# Design review: a nanobody against a gramicidin synthase carrier domain

The target was the carrier domain of linear gramicidin synthase subunit C from Brevibacillus parabrevis.

Target sequence: APRTPTEEMVANIWAQLLSVEKIGVHDDFFERGGHSLLATQAISRLRQAFGVELPLRMLFDHPTTAAISTQIASLL

Starting nanobody, numbered sequentially along the chain: ELQLVESGGGLVQAGGSLTVSCAASGDISDILFLGWSRQAPGKERELVAEINLYGIANYADTVKGRFTISRDNAKNTLYLQMNSLKPEDTAMYYCAALEEVGLGESIHWGQGTQVTVSG

All structures and binding outcomes described here were computed predictions, and none was measured in an experiment.

## 1. E100W+L103Y

In the binder's CDR3, E100 formed a salt bridge with target R57 and hydrogen-bonded to the backbone of target L56 and R57. Binder L103 lay against target E53 and P55, with a backbone hydrogen bond to target R47. Against the parent sequence, here the starting design, E100W+L103Y was predicted to make a poorer binder.

The candidate could not be placed reliably on the target. Losing the carboxylate or adding aromatic bulk may have been responsible.

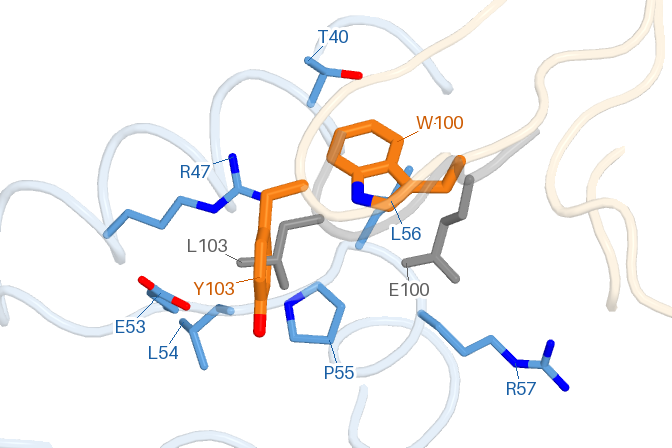
E100W+L103Y near target R47, E53, P55, L56 and R57, with old side chains in gray, new ones in orange and target residues in blue. Only one of the repeated predictions is pictured each time, with dashes for its possible hydrogen bonds; the text goes by what most predictions agree on, which may be fewer bonds.

## 2. N58H

Binder N58, in CDR2, rested against target H35. In comparison to the parent sequence, the N58H candidate showed essentially no change in predicted affinity and was not kept.

Histidine touched the same target residue, apparently offering no advantage over the amide.

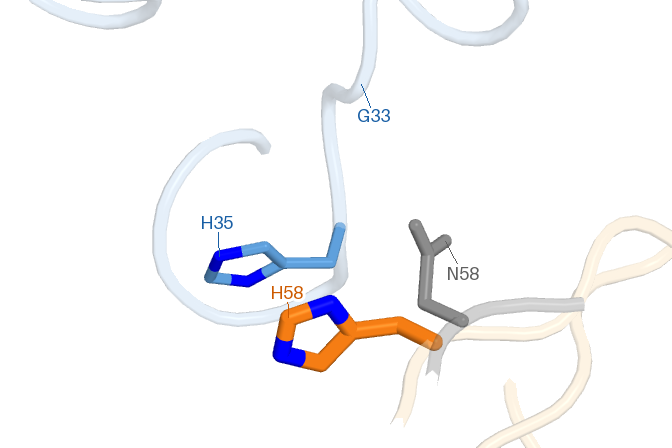
N58H beside target G33 and H35.

## 3. F33I+L53W

Binder F33, in CDR1, sat among target F30, H35, S36, A39 and F60, while binder L53, in CDR2, touched target F60. The verdict on F33I+L53W was that it was expected to bind far worse than the parent sequence.

No dependable bound structure emerged. Isoleucine may have underfilled the space left by the phenyl ring, or tryptophan may have crowded target F60.

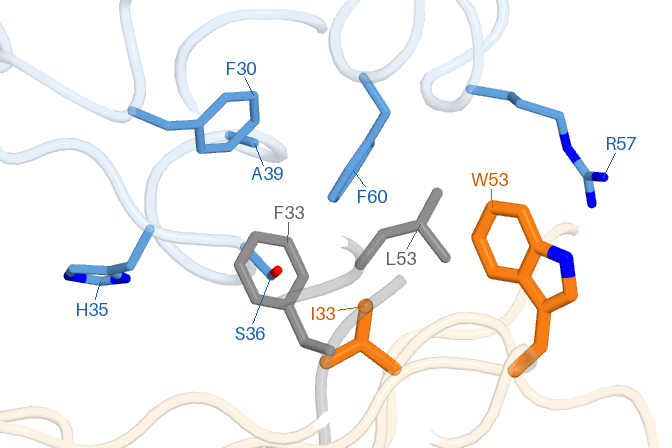
F33I+L53W with target F30, H35, S36, A39 and F60.

## 4. N52W+L53Y

The binder's CDR2 neighbors N52 and L53 both contacted target F60. Introducing N52W+L53Y gave much looser predicted binding than the parent sequence had.

The modelled complex was too uncertain to show new contacts. Two adjacent aromatics plausibly needed more room than the surface around target F60 allowed.

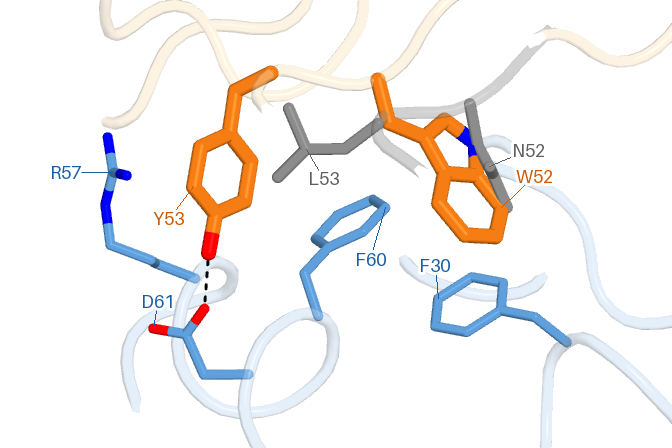
N52W+L53Y near target F30, R57, F60 and D61.

## 5. L32V+N52V

Binder L32, in CDR1, reached target L56, R57 and F60, and binder N52 also met target F60. Against the parent sequence, L32V+N52V was predicted to leave a much poorer binder.

Its position on the target was unresolved. Valine is short and branches close to the backbone, so it may have lost the leucine's reach or fitted badly in place of the polar asparagine.

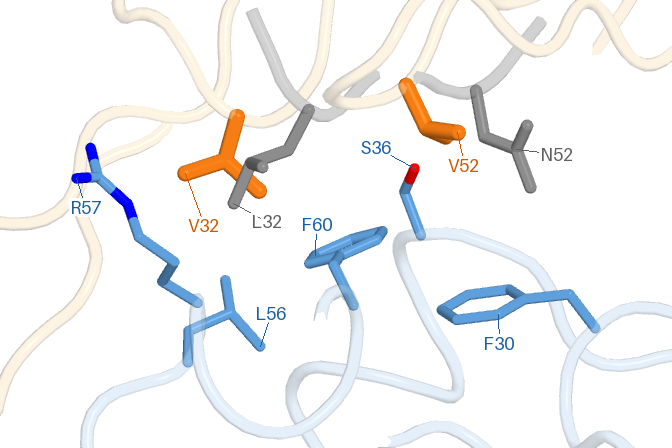
L32V+N52V with target F30, L56, R57 and F60.

## 6. L53I+N58K

Within the binder's CDR2, L53 touched target F60 and N58 touched target H35. Compared with the parent sequence, the candidate carrying L53I+N58K showed a loss of predicted affinity.

There was no trustworthy geometry to explain the loss, and the altered branching at binder position 53 could not be separated from the added charge at 58.

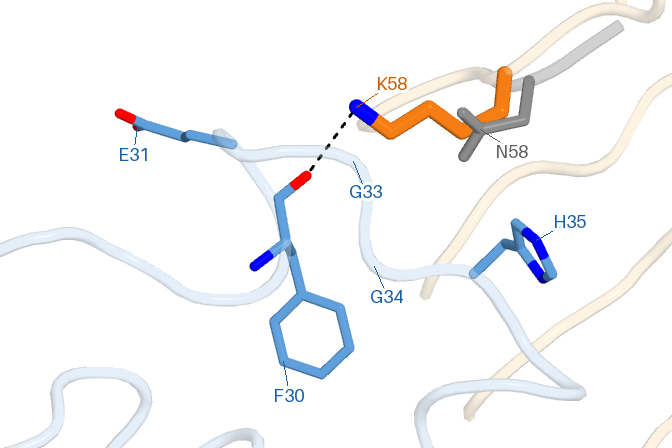
N58K near target F30, E31, G33, G34 and H35.

## 7. F33I+Y54K

Binder F33 contacted target F30, H35, S36, A39 and F60. Binder Y54, in CDR2, leaned on the same two target phenylalanines and hydrogen-bonded to the backbone of target F60. For F33I+Y54K, the prediction was worse binding than the parent sequence.

The new contacts could not be established. Both mutations removed a ring from an aromatic patch, so either could have weakened the packing.

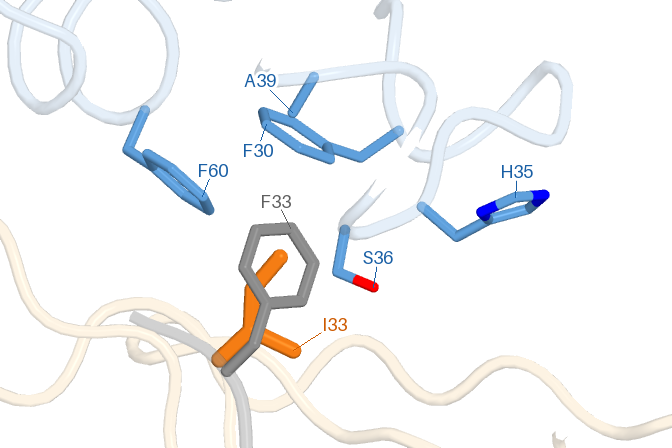
F33I among target F30, H35, S36, A39 and F60.

## 8. L32F+L53E

Binder L32 lay against target L56, R57 and F60, sharing the last with binder L53. With L32F+L53E introduced, computed binding was looser than for the parent sequence.

No convincing binding arrangement was found. Phenylalanine may have been too bulky, and a carboxylate beside target F60 would probably have been costly to desolvate.

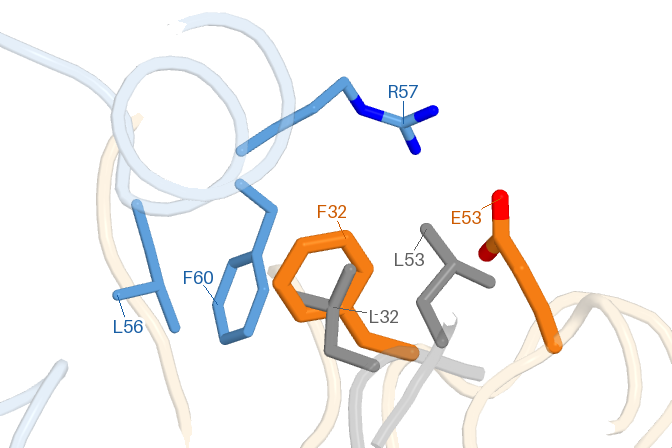
L32F+L53E beside target L56, R57 and F60.

## 9. Y54N+E105L

Binder Y54 contacted target F30 and F60 and hydrogen-bonded to the latter's backbone. Binder E105, in CDR3, formed a salt bridge with target R47 and touched target L56. Against the parent sequence, Y54N+E105L was predicted to make a better binder, and both mutations were carried forward.

Binder N54 only grazed the two phenylalanines, while binder L105 settled against target T40 and L56. Binder E100 gained a salt bridge with target R47 and contact with target P55 but stopped packing against target R57, and binder F33 lost contact with target F30. Leucine may have suited the nonpolar surface of target T40 and L56 better than glutamate, although neither mutation was tested alone.

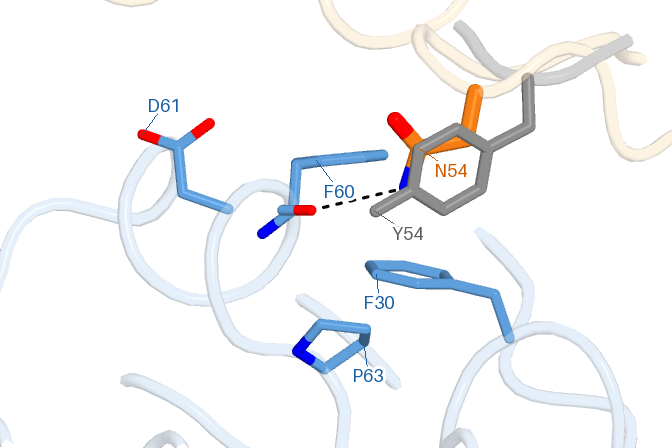
Y54N near target F30, F60, D61 and P63.

## 10. N58Y

Binder N58 had target H35 as its packing partner. In comparison to the new parent sequence, the N58Y candidate showed a gain in predicted affinity, and the mutation was kept.

Tyrosine still lay against target H35. Elsewhere, binder F33 regained target F30 and binder N54 closed onto target F60, while binder L32 lost target R57. A broad six-membered ring probably covered the target histidine better than the amide did. That would fit the lack of benefit from the smaller ring of N58H, though that mutation was made on an earlier parent.

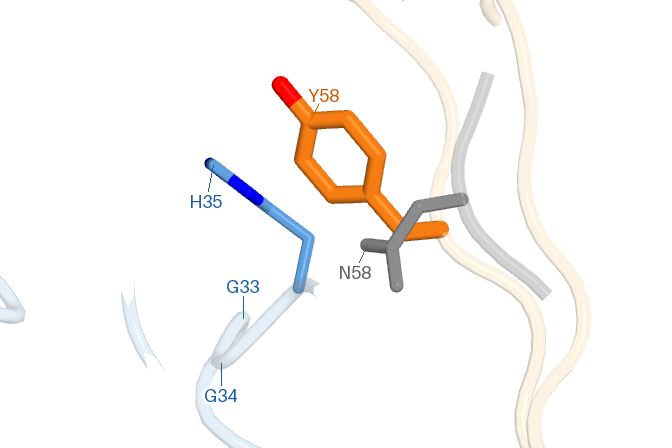
N58Y beside target G33, G34 and H35.

## 11. I56V+E100Y

Binder I56, in CDR2, contacted target F30 and E31. Binder E100 rested on target P55 and L56 and hydrogen-bonded to the backbone of target L56 and R57. The verdict on I56V+E100Y was far worse predicted binding than the parent sequence.

Valine retained both partners, but tyrosine kept only the contact with target L56. Binder D30 also lost its backbone hydrogen bond to target R57, which binder L53 now touched. The missing hydrogen bonds seemed the likelier cause, since a carboxylate is well suited to backbone NH groups, but a cost from the smaller valine could not be excluded.

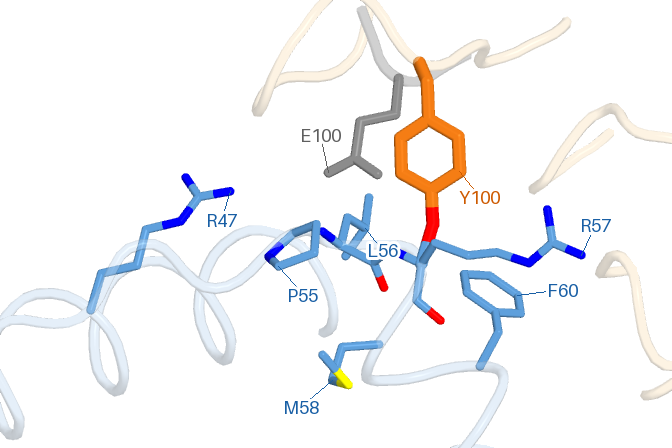
E100Y near target R47, P55, L56 and R57.

## 12. E100Q+I107T

Binder E100 held the backbone of target L56 and R57, whereas binder I107, also in CDR3, had no consistent target contact. Introducing E100Q+I107T left predicted binding about level with the parent sequence, which was retained.

Glutamine touched target L56 and hydrogen-bonded to the backbone of target R57. Binder D30 lost its bond to target R57, and binder L103 lost its packing against target E53 and P55. The result suggested that hydrogen bonding at binder position 100 mattered more than negative charge.

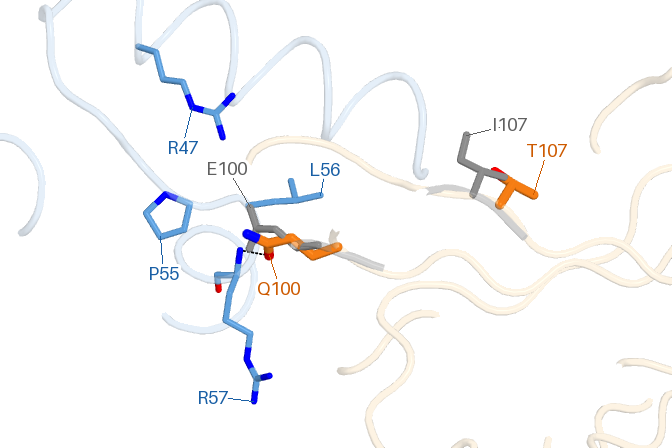
E100Q+I107T with target R47, P55, L56 and R57.

## 13. A57T+L98I

Binder A57, in CDR2, made no lasting target contact, and binder L98, in CDR3, only brushed target S36, T40 and L56. Against the parent sequence, A57T+L98I was predicted to give a better binder, and both mutations were carried forward.

Threonine likewise found no regular partner, and isoleucine merely skimmed target S36, so the contacts did not explain the gain. One or both of these beta-branched residues might have steadied the binding loops.

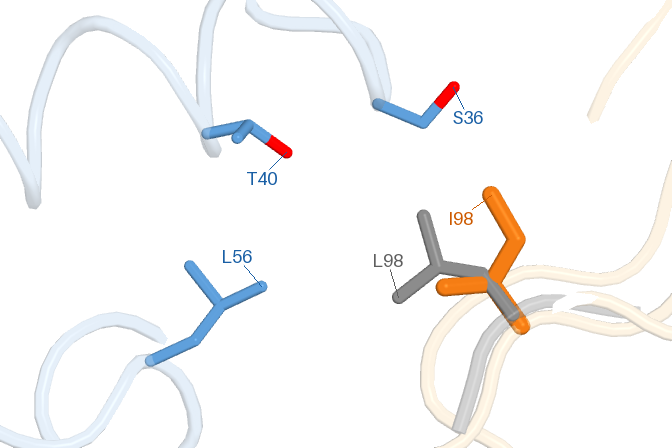
L98I near target S36, T40 and L56.

## 14. I56Y+L103K

Binder I56 sat against target F30 and E31. Binder L103 contacted target R47, E53 and P55, with a backbone hydrogen bond to that arginine. Compared with the parent sequence, the I56Y+L103K candidate showed a loss of computed affinity.

Tyrosine added contact with target D28. Lysine kept the backbone bond and formed a salt bridge with target E53, but no longer packed against target R47 or P55. The new charge pair may not have repaid the lost packing, or the tyrosine may have fitted awkwardly.

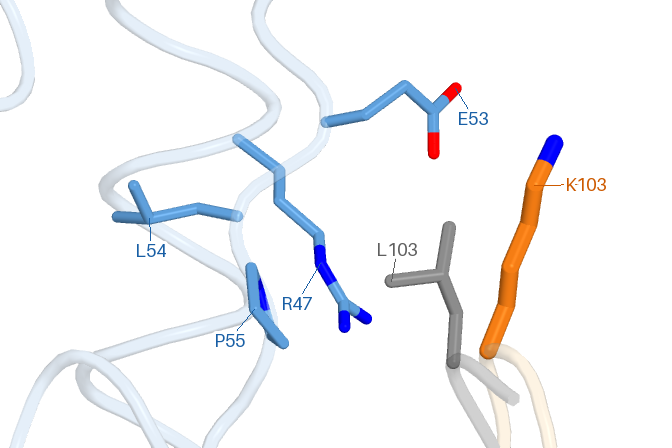
L103K beside target R47, E53, L54 and P55.

## 15. F33Y+Y58I

Binder F33 nestled among target F30, H35, S36, A39 and F60, and binder Y58 lay on target H35. For F33Y+Y58I, the prediction was much worse binding than the parent sequence.

Binder Y33 kept those partners and added hydrogen bonds to the backbone of target G34 and H35. Binder I58 touched target G33 and H35, but the binder's framework residue L47 lost its contact with that histidine. Poorer coverage of target H35, the cost of burying a hydroxyl, or both may have outweighed the new bonds.

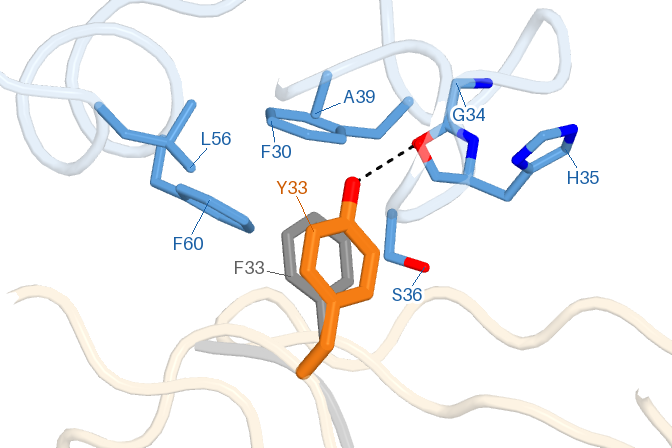
F33Y among target F30, G34, H35, S36, A39 and F60.

## 16. L53I+T57A

Binder L53 contacted target F60, while binder T57, here returned to alanine, had no stable target partner. Introducing L53I+T57A loosened predicted binding relative to the parent sequence.

Isoleucine still met target F60, but binder N54 no longer packed against it, and alanine made no regular contact. Either mutation could have shifted CDR2.

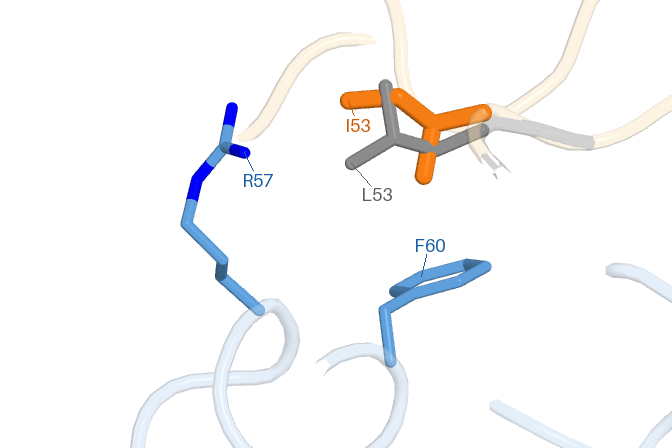
L53I near target R57 and F60.

## 17. L53I

This candidate changed only binder L53, which rested on target F60, and left binder T57 in place. The verdict on L53I was worse predicted binding than the parent sequence.

Again, isoleucine kept its contact with target F60 while binder N54 lost its packing there. Moving the branch closer to the backbone probably disturbed the neighboring residue. L53I was therefore enough to produce a loss like the previous candidate's, leaving the effect of T57A unknown.

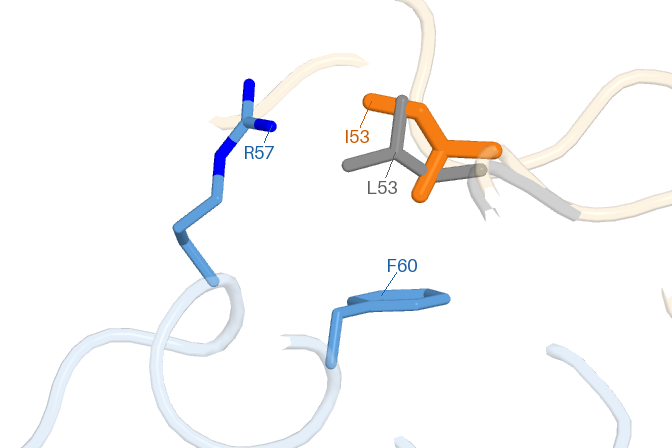
L53I beside target R57 and F60.

## 18. E50R

Binder E50, in CDR2, sat against target S36 and hydrogen-bonded to both its backbone and its side chain. In comparison to the parent sequence, the E50R candidate showed a large loss of predicted affinity and was not kept.

The complex could not be modelled with confidence. Arginine is longer and donates hydrogen bonds where glutamate accepts them, so it probably could not reproduce the hold on target S36.

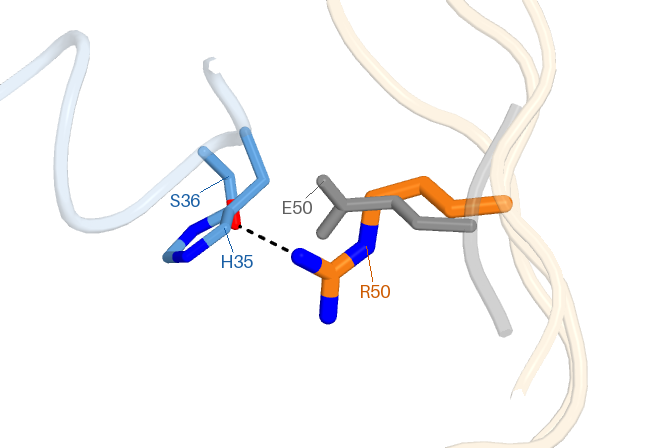
E50R beside target H35 and S36.

## The final design and what the predictions favored

The best design carried Y54N+A57T+N58Y+L98I+E105L. It was predicted to bind far better than the starting nanobody, with moderate confidence in the modelled interface.

Final sequence: ELQLVESGGGLVQAGGSLTVSCAASGDISDILFLGWSRQAPGKERELVAEINLNGITYYADTVKGRFTISRDNAKNTLYLQMNSLKPEDTAMYYCAAIEEVGLGLSIHWGQGTQVTVSG

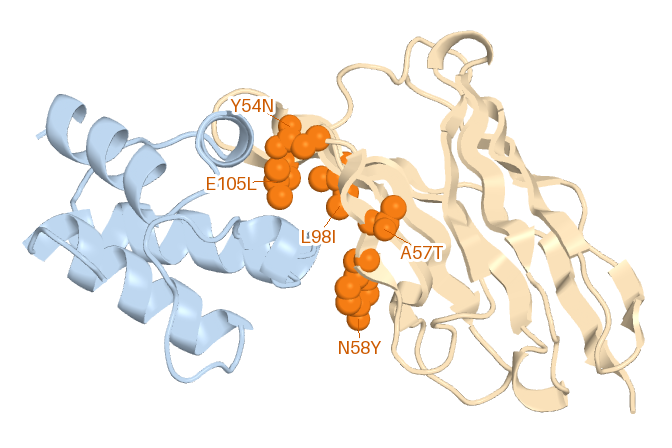
The final complex, with the target in pale blue, the binder in pale orange and side chains that differ from the start as orange spheres.

The predictions favored closely fitted, largely hydrophobic packing around target F30 and F60. Binder F33 touched both, supported by binder I56 at target F30 and by binder L32, N52, L53 and N54 at target F60. Binder N54 also hydrogen-bonded to that residue's backbone. Leucine was preferred to isoleucine at binder position 53. Every candidate that altered binder position 32, 33, 52 or 56 fared worse, although each carried a second mutation.

Around target H35 and S36, the predictions favored a hydrogen-bond acceptor such as glutamate at binder position 50 and tyrosine at 58, with binder L47 alongside. In CDR3, they favored glutamate or glutamine at position 100 to meet the target backbone near R57. The best design also had leucine at binder position 103, against target R47, E53 and P55, and at 105, against target T40 and L56. Y54N+E105L and A57T+L98I were supported only as pairs.

The predictions argued against arginine at binder position 50 and, less directly, against aromatics at 100, bulky rings at 52 and 53, and charges in place of the leucines at 53 and 103. An added salt bridge or hydrogen bond did not ensure better predicted binding when existing packing was lost with it.